Researcher: The target is an HPr-rel-A system PqqD family protein from Burkholderiales: MQYAFNSSRFALRGWIGHGGVVYDDADSALYEVSESAFQLLSLLKDRVNHSPDQSGQTTAQTAAHLAGLLIGETPEDTDIALVSSVLDDLRTMGVVTCRSA

The starting design is an 84-residue minibinder: PLADLYALIGGPARPSPRAKEYLELAKRFIRDAGLPESSPRYRRLKELRREAALQLMDALRAGERVTGRQAFERFRAAAERVLN

This is the structural model for those sequences.
């Protein structure tokens, strides 16, 4: 499961240490997000074009990879499950899209 | 470590009460303008609505005392130039 920020519908804005917001252009609505949720969405919006190991063009959009980026170390299963749950909630809102591998 | 992802009431994102008044006023203004949704002016008004909403949040994060009505007045001034 690979995730992406839905930039065609939402605009992301954040402030260092203060979390952020997403603006829904379809519904003209504004949502507040926590600092950690903002960092997760920022990672998705920036999209990594190259693997750190340079083996391929695989994206950094899996829950496991994102969890590792957020904590700066190898994630545990509970970290991955939490990030996956958050991503699925954001997908239900439309803020995040996913594609099958 | 990741617990604050769920610190927000209602999930990882919640509707902003701070922008609510502004967005309601701006939606009403654009509806009352009566423009076709396909028109370039309608799309420009929607862009101005988004821009002013983000500017409101910028100001509030900087500690300014800005109301939704003040943000609406700034949006309205720009929007009236589009309509004229």
């Amino acid at each position: 499961m690979q995730y992406a920020f839905n930039s065609s519908r939402f605009a992301l804005r954040g402030w260092i240490g203060h979390g952020g917001v997403v603006y829904d252009d379809a519904d003209s609505a504004l949502y507040e997000v926590s600092e950690s949720a903002f960092q997760l969405l920022s990672l998705l919006k920036d999209r990594v074009n190259h693997s750190p190991d340079q083996s391929g063009q695989t994206t950094a959009q899996t829950a496991a990879h994102l969890a590792g980026l957020l904590i700066g170390e190898t994630p545990e299963d509970t970290d991955i499950a939490l990030v996956s749950s958050v991503l699925d909630d954001l997908r239900t809102m439309g803020v995040v899209t996913c594609r099958s591998a | 470590p990741l617990a604050d992802l769920y610190a927000l009431i209602g999930g990882p994102a919640r509707p902003s009460p701070r922008a609510k008044e502004y967005l309601e006023l701006a939606k009403r203004f654009i509806r009352d303008a009566g423009l076709p949704e396909s028109s370039p002016r309608y799309r420009r008004l929607k862009e101005l609505r988004r821009e002013a909403a983000l500017q409101l949040m910028d100001a509030l994060r900087a500690g300014e005392r800005v109301t939704g009505r003040q943000a609406f007045e700034r949006f309205r001034a720009a929007a009236e130039r589009v309509l004229n």

Where do they meet?

Modeller: The binder's N-terminal segment lies against target helices bearing Leu82 and Val86. A loop then follows the target strand around Leu30 to Glu32, and binder helices 2 and 3 cover a sheet surface that includes the target's Trp15, Val21 and Tyr23. All structures and binding effects here are computed, not measured.

Researcher: Binder Met57, in helix 3, rests on target Trp15, Val21 and Leu30. What does M57R do to the interaction?

Modeller: It is predicted to loosen it greatly. No reliable bound arrangement emerges, probably because a charged side chain suits this hydrophobic patch poorly.

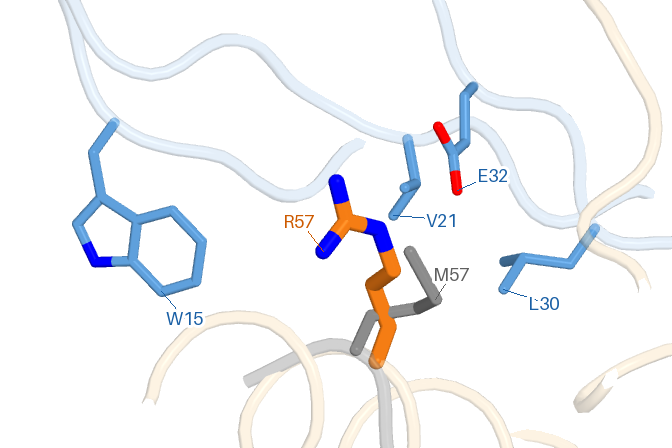
M57R near target Trp15, Val21, Leu30 and Glu32, with the old side chain gray, the new one orange and target residues blue. Dashes in these pictures mark polar contacts in a single prediction; the discussion ignores those that don't recur across predictions.

Researcher: Binder Leu54, on the same helix, touches target Arg13. Does L54A make the binder less effective?

Modeller: Yes, far less effective, by prediction. Its placement becomes uncertain, and alanine may be too small to fill the space against the sheet.

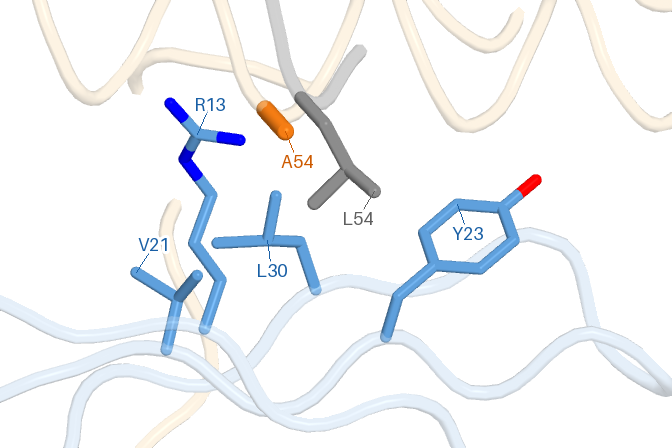
L54A with target Arg13, Val21, Tyr23 and Leu30.

Researcher: Pro15, in the binder's loop, sits against target Tyr31. Is the P15W mutant a stronger binder than the running best, or a weaker one?

Modeller: A much weaker one, as modelled. Tryptophan still meets Tyr31, but binder Tyr6 loses hydrogen bonds to target Asp89 and the Ser85 backbone. Proline's rigidity may help position the preceding segment.

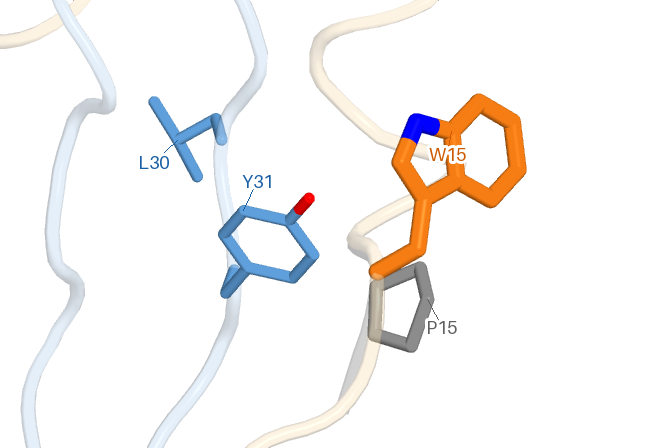
P15W beside target Leu30 and Tyr31.

Researcher: Binder Leu5, in helix 1, nestles among target Ser36, Ala37, Leu82 and Val86. Could L5V weaken the interaction?

Modeller: Unlikely; predicted binding stays similar, and leucine is retained. Valine makes no lasting contact, and binder Asp4 loses its hydrogen bonds to target Ser34 and Ser36. A new backbone hydrogen bond between binder Pro12 and target Ser34 may partly compensate.

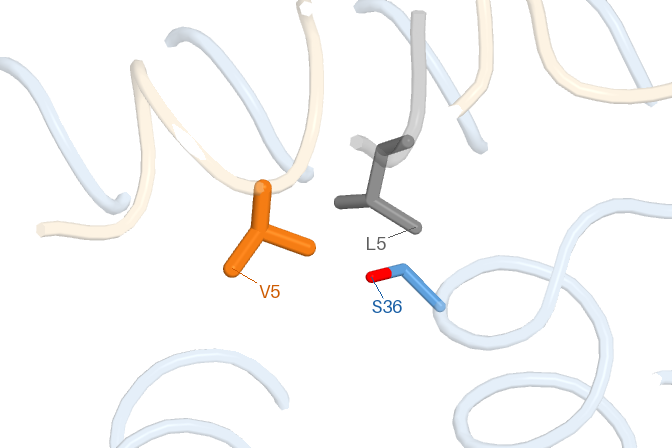
L5V near target Ser36, with the old binder overlaid on the new pose.

Researcher: L54F replaces the binder leucine that touches target Arg13. Pick the word for its binding: stronger or weaker?

Modeller: Stronger, in the prediction, so this mutant becomes the running best. Phenylalanine keeps the Arg13 contact and also reaches target Ala11, Val21 and Tyr23. Its broad nonpolar ring probably covers this patch more completely.

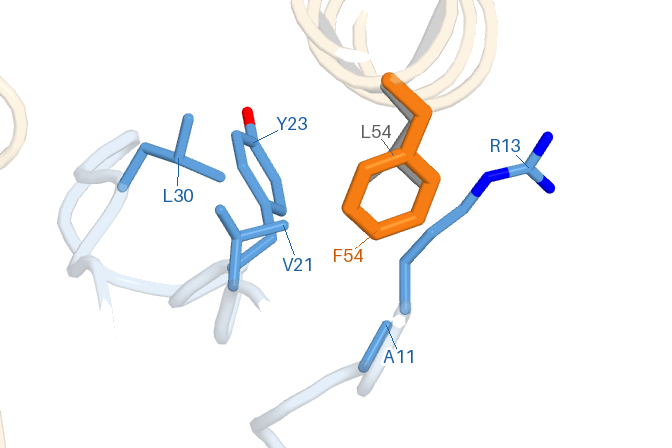
L54F among target Ala11, Arg13, Val21, Tyr23 and Leu30.

Researcher: Leu2, near the binder's N-terminus, contacts target Leu70, Ile71, Asp79 and Leu82. What does L2K do to the interaction?

Modeller: Nothing notable; the computed interaction holds, and the substitution is not kept. Lysine still touches target Ile71 and forms salt bridges with Glu76 and Asp79, while neighbouring contacts rearrange. Charge pairing seems to offset the lost packing.

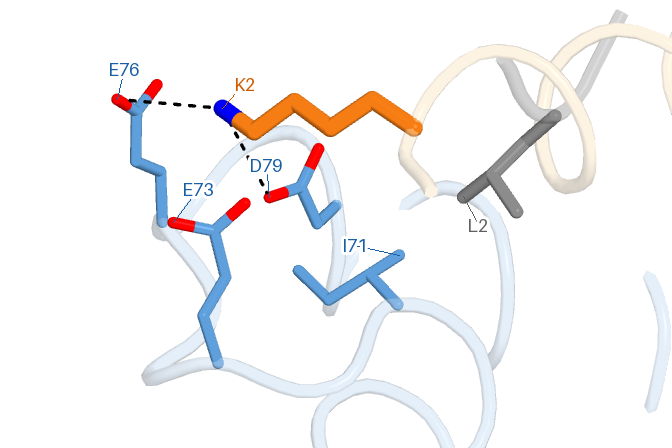
L2K near target Ile71, Glu73, Glu76 and Asp79, with the old binder overlaid on the new pose.

Researcher: Binder Arg61, in helix 3, lies against target Trp15 and His18 and hydrogen-bonds to the His18 backbone. Does R61L make the binder less effective?

Modeller: No, it is predicted to be about equally effective, so the running best stands. Leucine keeps only the Trp15 contact, which suggests that arginine's charge and hydrogen bond are dispensable.

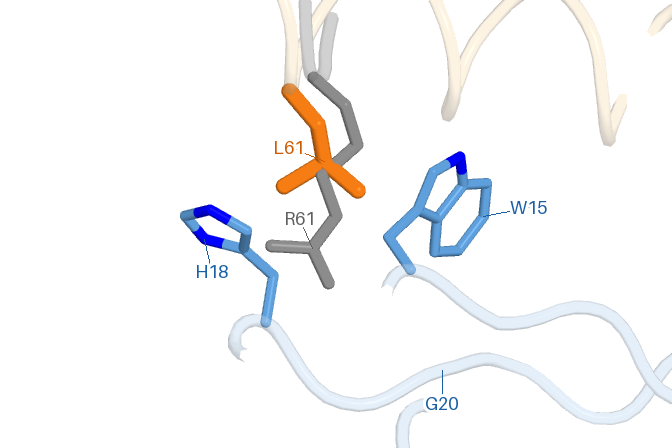
R61L beside target Trp15, His18 and Gly20.

Researcher: Binder Phe54 covers target Ala11, Arg13, Val21 and Tyr23. Which describes F54D better, stronger than the running best or weaker?

Modeller: Far weaker in the prediction, with no dependable docked structure. Aspartate could in principle pair with target Arg13, but losing the ring and putting a charge against nonpolar groups probably costs much more.

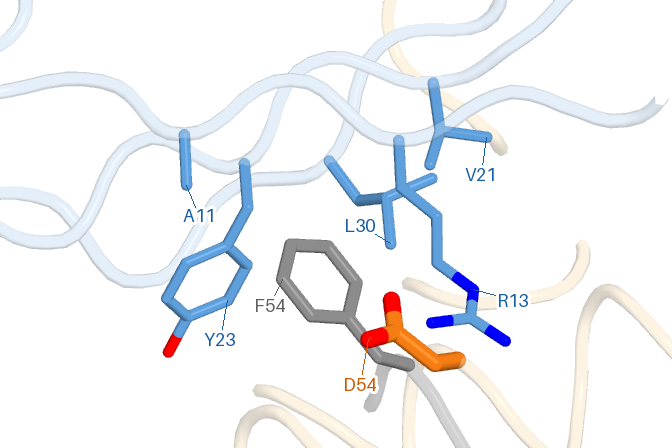
F54D with target Ala11, Arg13, Val21, Tyr23 and Leu30.

Researcher: Could R61K, replacing the binder arginine against target Trp15 and His18, weaken the interaction?

Modeller: Unlikely; it is expected to stay similar, and the running best is unchanged. Lysine preserves the Trp15 contact and the hydrogen bond to the His18 backbone, plausibly because it too is long and positively charged.

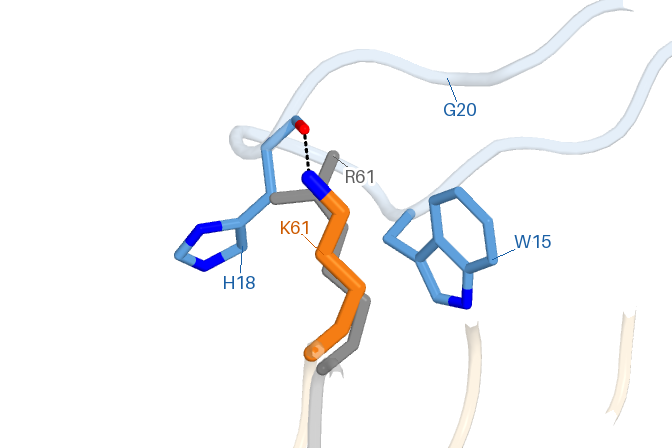
R61K beside target Trp15, His18 and Gly20.

Researcher: F54Y adds a hydroxyl to the binder ring lying on target Ala11, Arg13, Val21 and Tyr23. Stronger or weaker?

Modeller: Weaker, as computed. Tyrosine loses the Ala11 contact, and binder Ala53 and Lys27 stop packing against target Tyr23 and Ser28, respectively. The hydroxyl may be too bulky or polar to settle here.

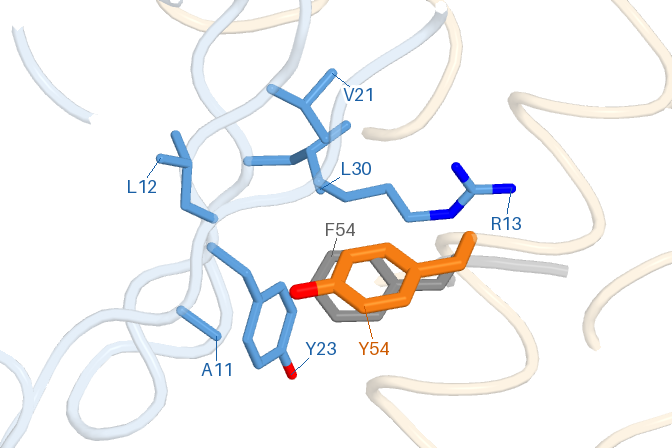
F54Y among target Ala11, Leu12, Arg13, Val21, Tyr23 and Leu30.

Researcher: Binder Leu8, in the loop after helix 1, touches target Val33 and Ser34. What does L8R do to the interaction?

Modeller: Little; the modelled interaction holds, and leucine stays. Arginine finds no stable partner, and binder Tyr6 loses its hydrogen bonds to the target backbone, while binder Met57 gains contact with target Glu32. The leucine's packing appears to contribute little.

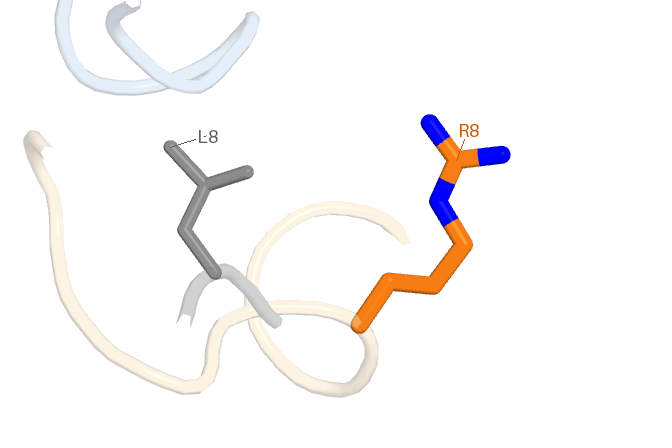
L8R with the old binder overlaid on the new pose and no target residue near enough to draw.

Researcher: R61V puts a short, branched side chain where the binder's arginine meets target Trp15 and His18. Does it make the binder less effective?

Modeller: No, it is predicted to be more effective, making L54F+R61V the running best. Valine gives up the hydrogen bond but packs against both rings, whereas leucine and lysine pack against Trp15 alone. A compact nonpolar fit may be the advantage, though contacts alone don't settle it, since arginine also touches both.

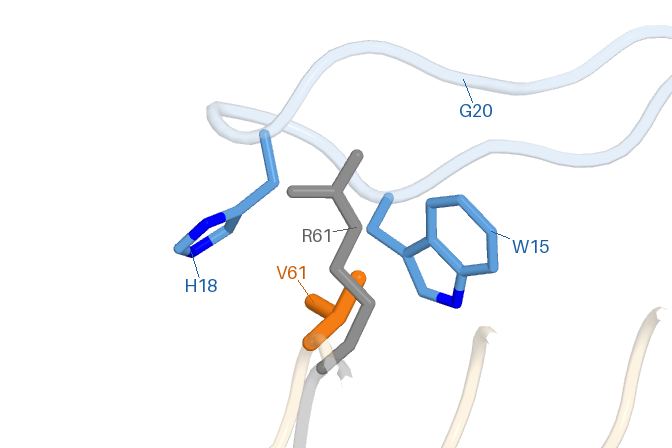
R61V beside target Trp15, His18 and Gly20.

Researcher: In that design, binder Arg18 in helix 2 forms a salt bridge with target Glu32. Is the R18Q mutant stronger or weaker than the running best?

Modeller: Weaker, by prediction. Glutamine has no persistent contact, and the binder's loop loses its hold on target Met93, Tyr31 and the Glu32 backbone. New contacts with target Asp25 and Ser28 apparently fail to compensate. The salt bridge probably helps seat the loop.

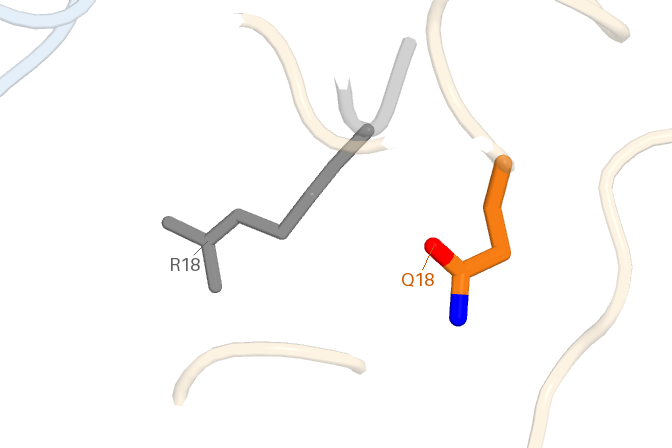
R18Q with the old binder overlaid on the new pose and no target residue within drawing range.

Researcher: Binder Leu8 now touches only target Val33. Could L8G weaken the interaction?

Modeller: Unlikely; computed binding is similar, and the substitution is not carried forward. Glycine loses that contact, while binder Asp4 gains one with target Ser34. As with L8R, the leucine seems expendable.

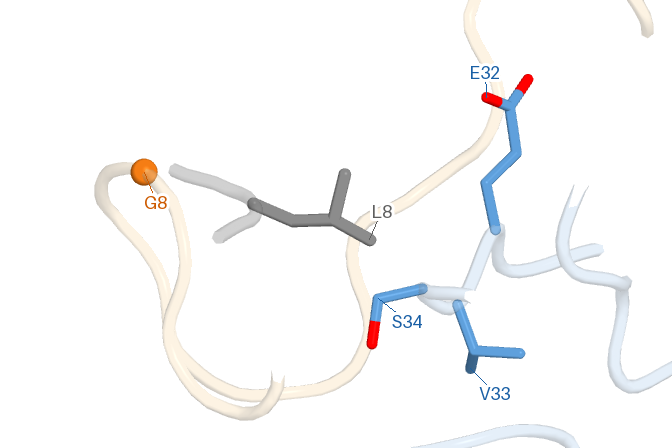
L8G near target Glu32, Val33 and Ser34.

Researcher: F54M puts a flexible chain in place of the binder's ring on target Ala11, Arg13, Val21 and Tyr23. Stronger or weaker?

Modeller: Weaker, as modelled. Methionine reaches the same residues, so the contacts don't explain the drop. A flat, rigid ring may fit more closely and lose less freedom on binding.

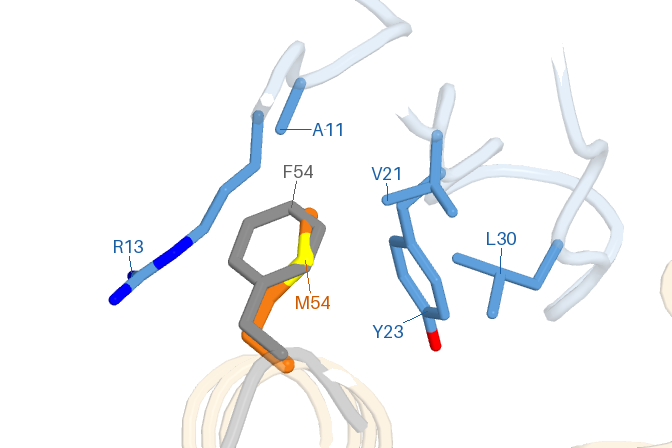
F54M among target Ala11, Arg13, Val21, Tyr23 and Leu30.

Researcher: Binder Ser39 lies in a loop with no consistent target contact. What does S39D do to the interaction?

Modeller: Nothing notable is predicted, and serine stays. Aspartate doesn't engage the target either, presumably because it sits away from the interface.

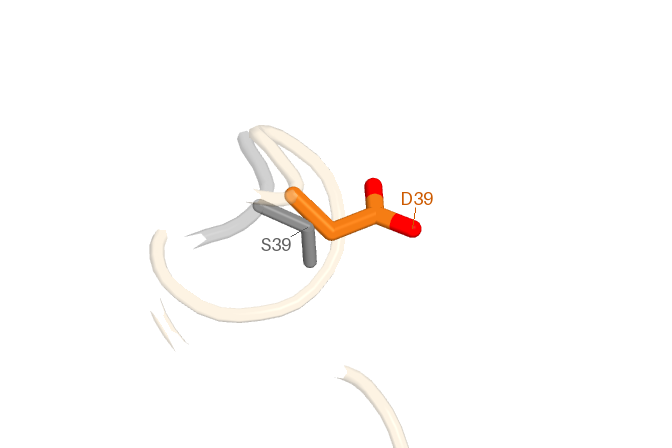
S39D, with no target residue close enough to show.

Researcher: Which design is best overall?

Modeller: L54F+R61V, which is predicted to bind far better than the start, in a confidently modelled complex. Its sequence is: PLADLYALIGGPARPSPRAKEYLELAKRFIRDAGLPESSPRYRRLKELRREAAFQLMDALVAGERVTGRQAFERFRAAAERVLN

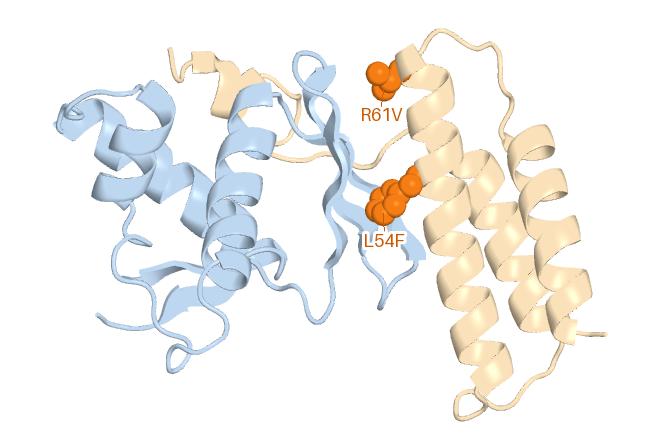
The whole L54F+R61V complex, with the target pale blue, the binder pale orange and the substituted side chains as orange spheres.

Researcher: What does this target want from a binder?

Modeller: The predictions favor well-fitted nonpolar side chains where binder helix 3 meets the target's sheet. Position 54 does best with phenylalanine, ahead of leucine, methionine and tyrosine. Methionine at 57 suits target Trp15, Val21 and Leu30. At 61, compact valine against target Trp15 and His18 outperforms arginine, which lysine and leucine only match.

Along the target's Tyr31 and Glu32, they favor keeping the binder's rigid Pro15 and positively charged Arg18. Binder positions 2, 5, 8 and 39 tolerate the substitutions tried, without gain. The changes to avoid most, given their large predicted losses, are alanine or aspartate at 54, arginine at 57 and tryptophan at 15.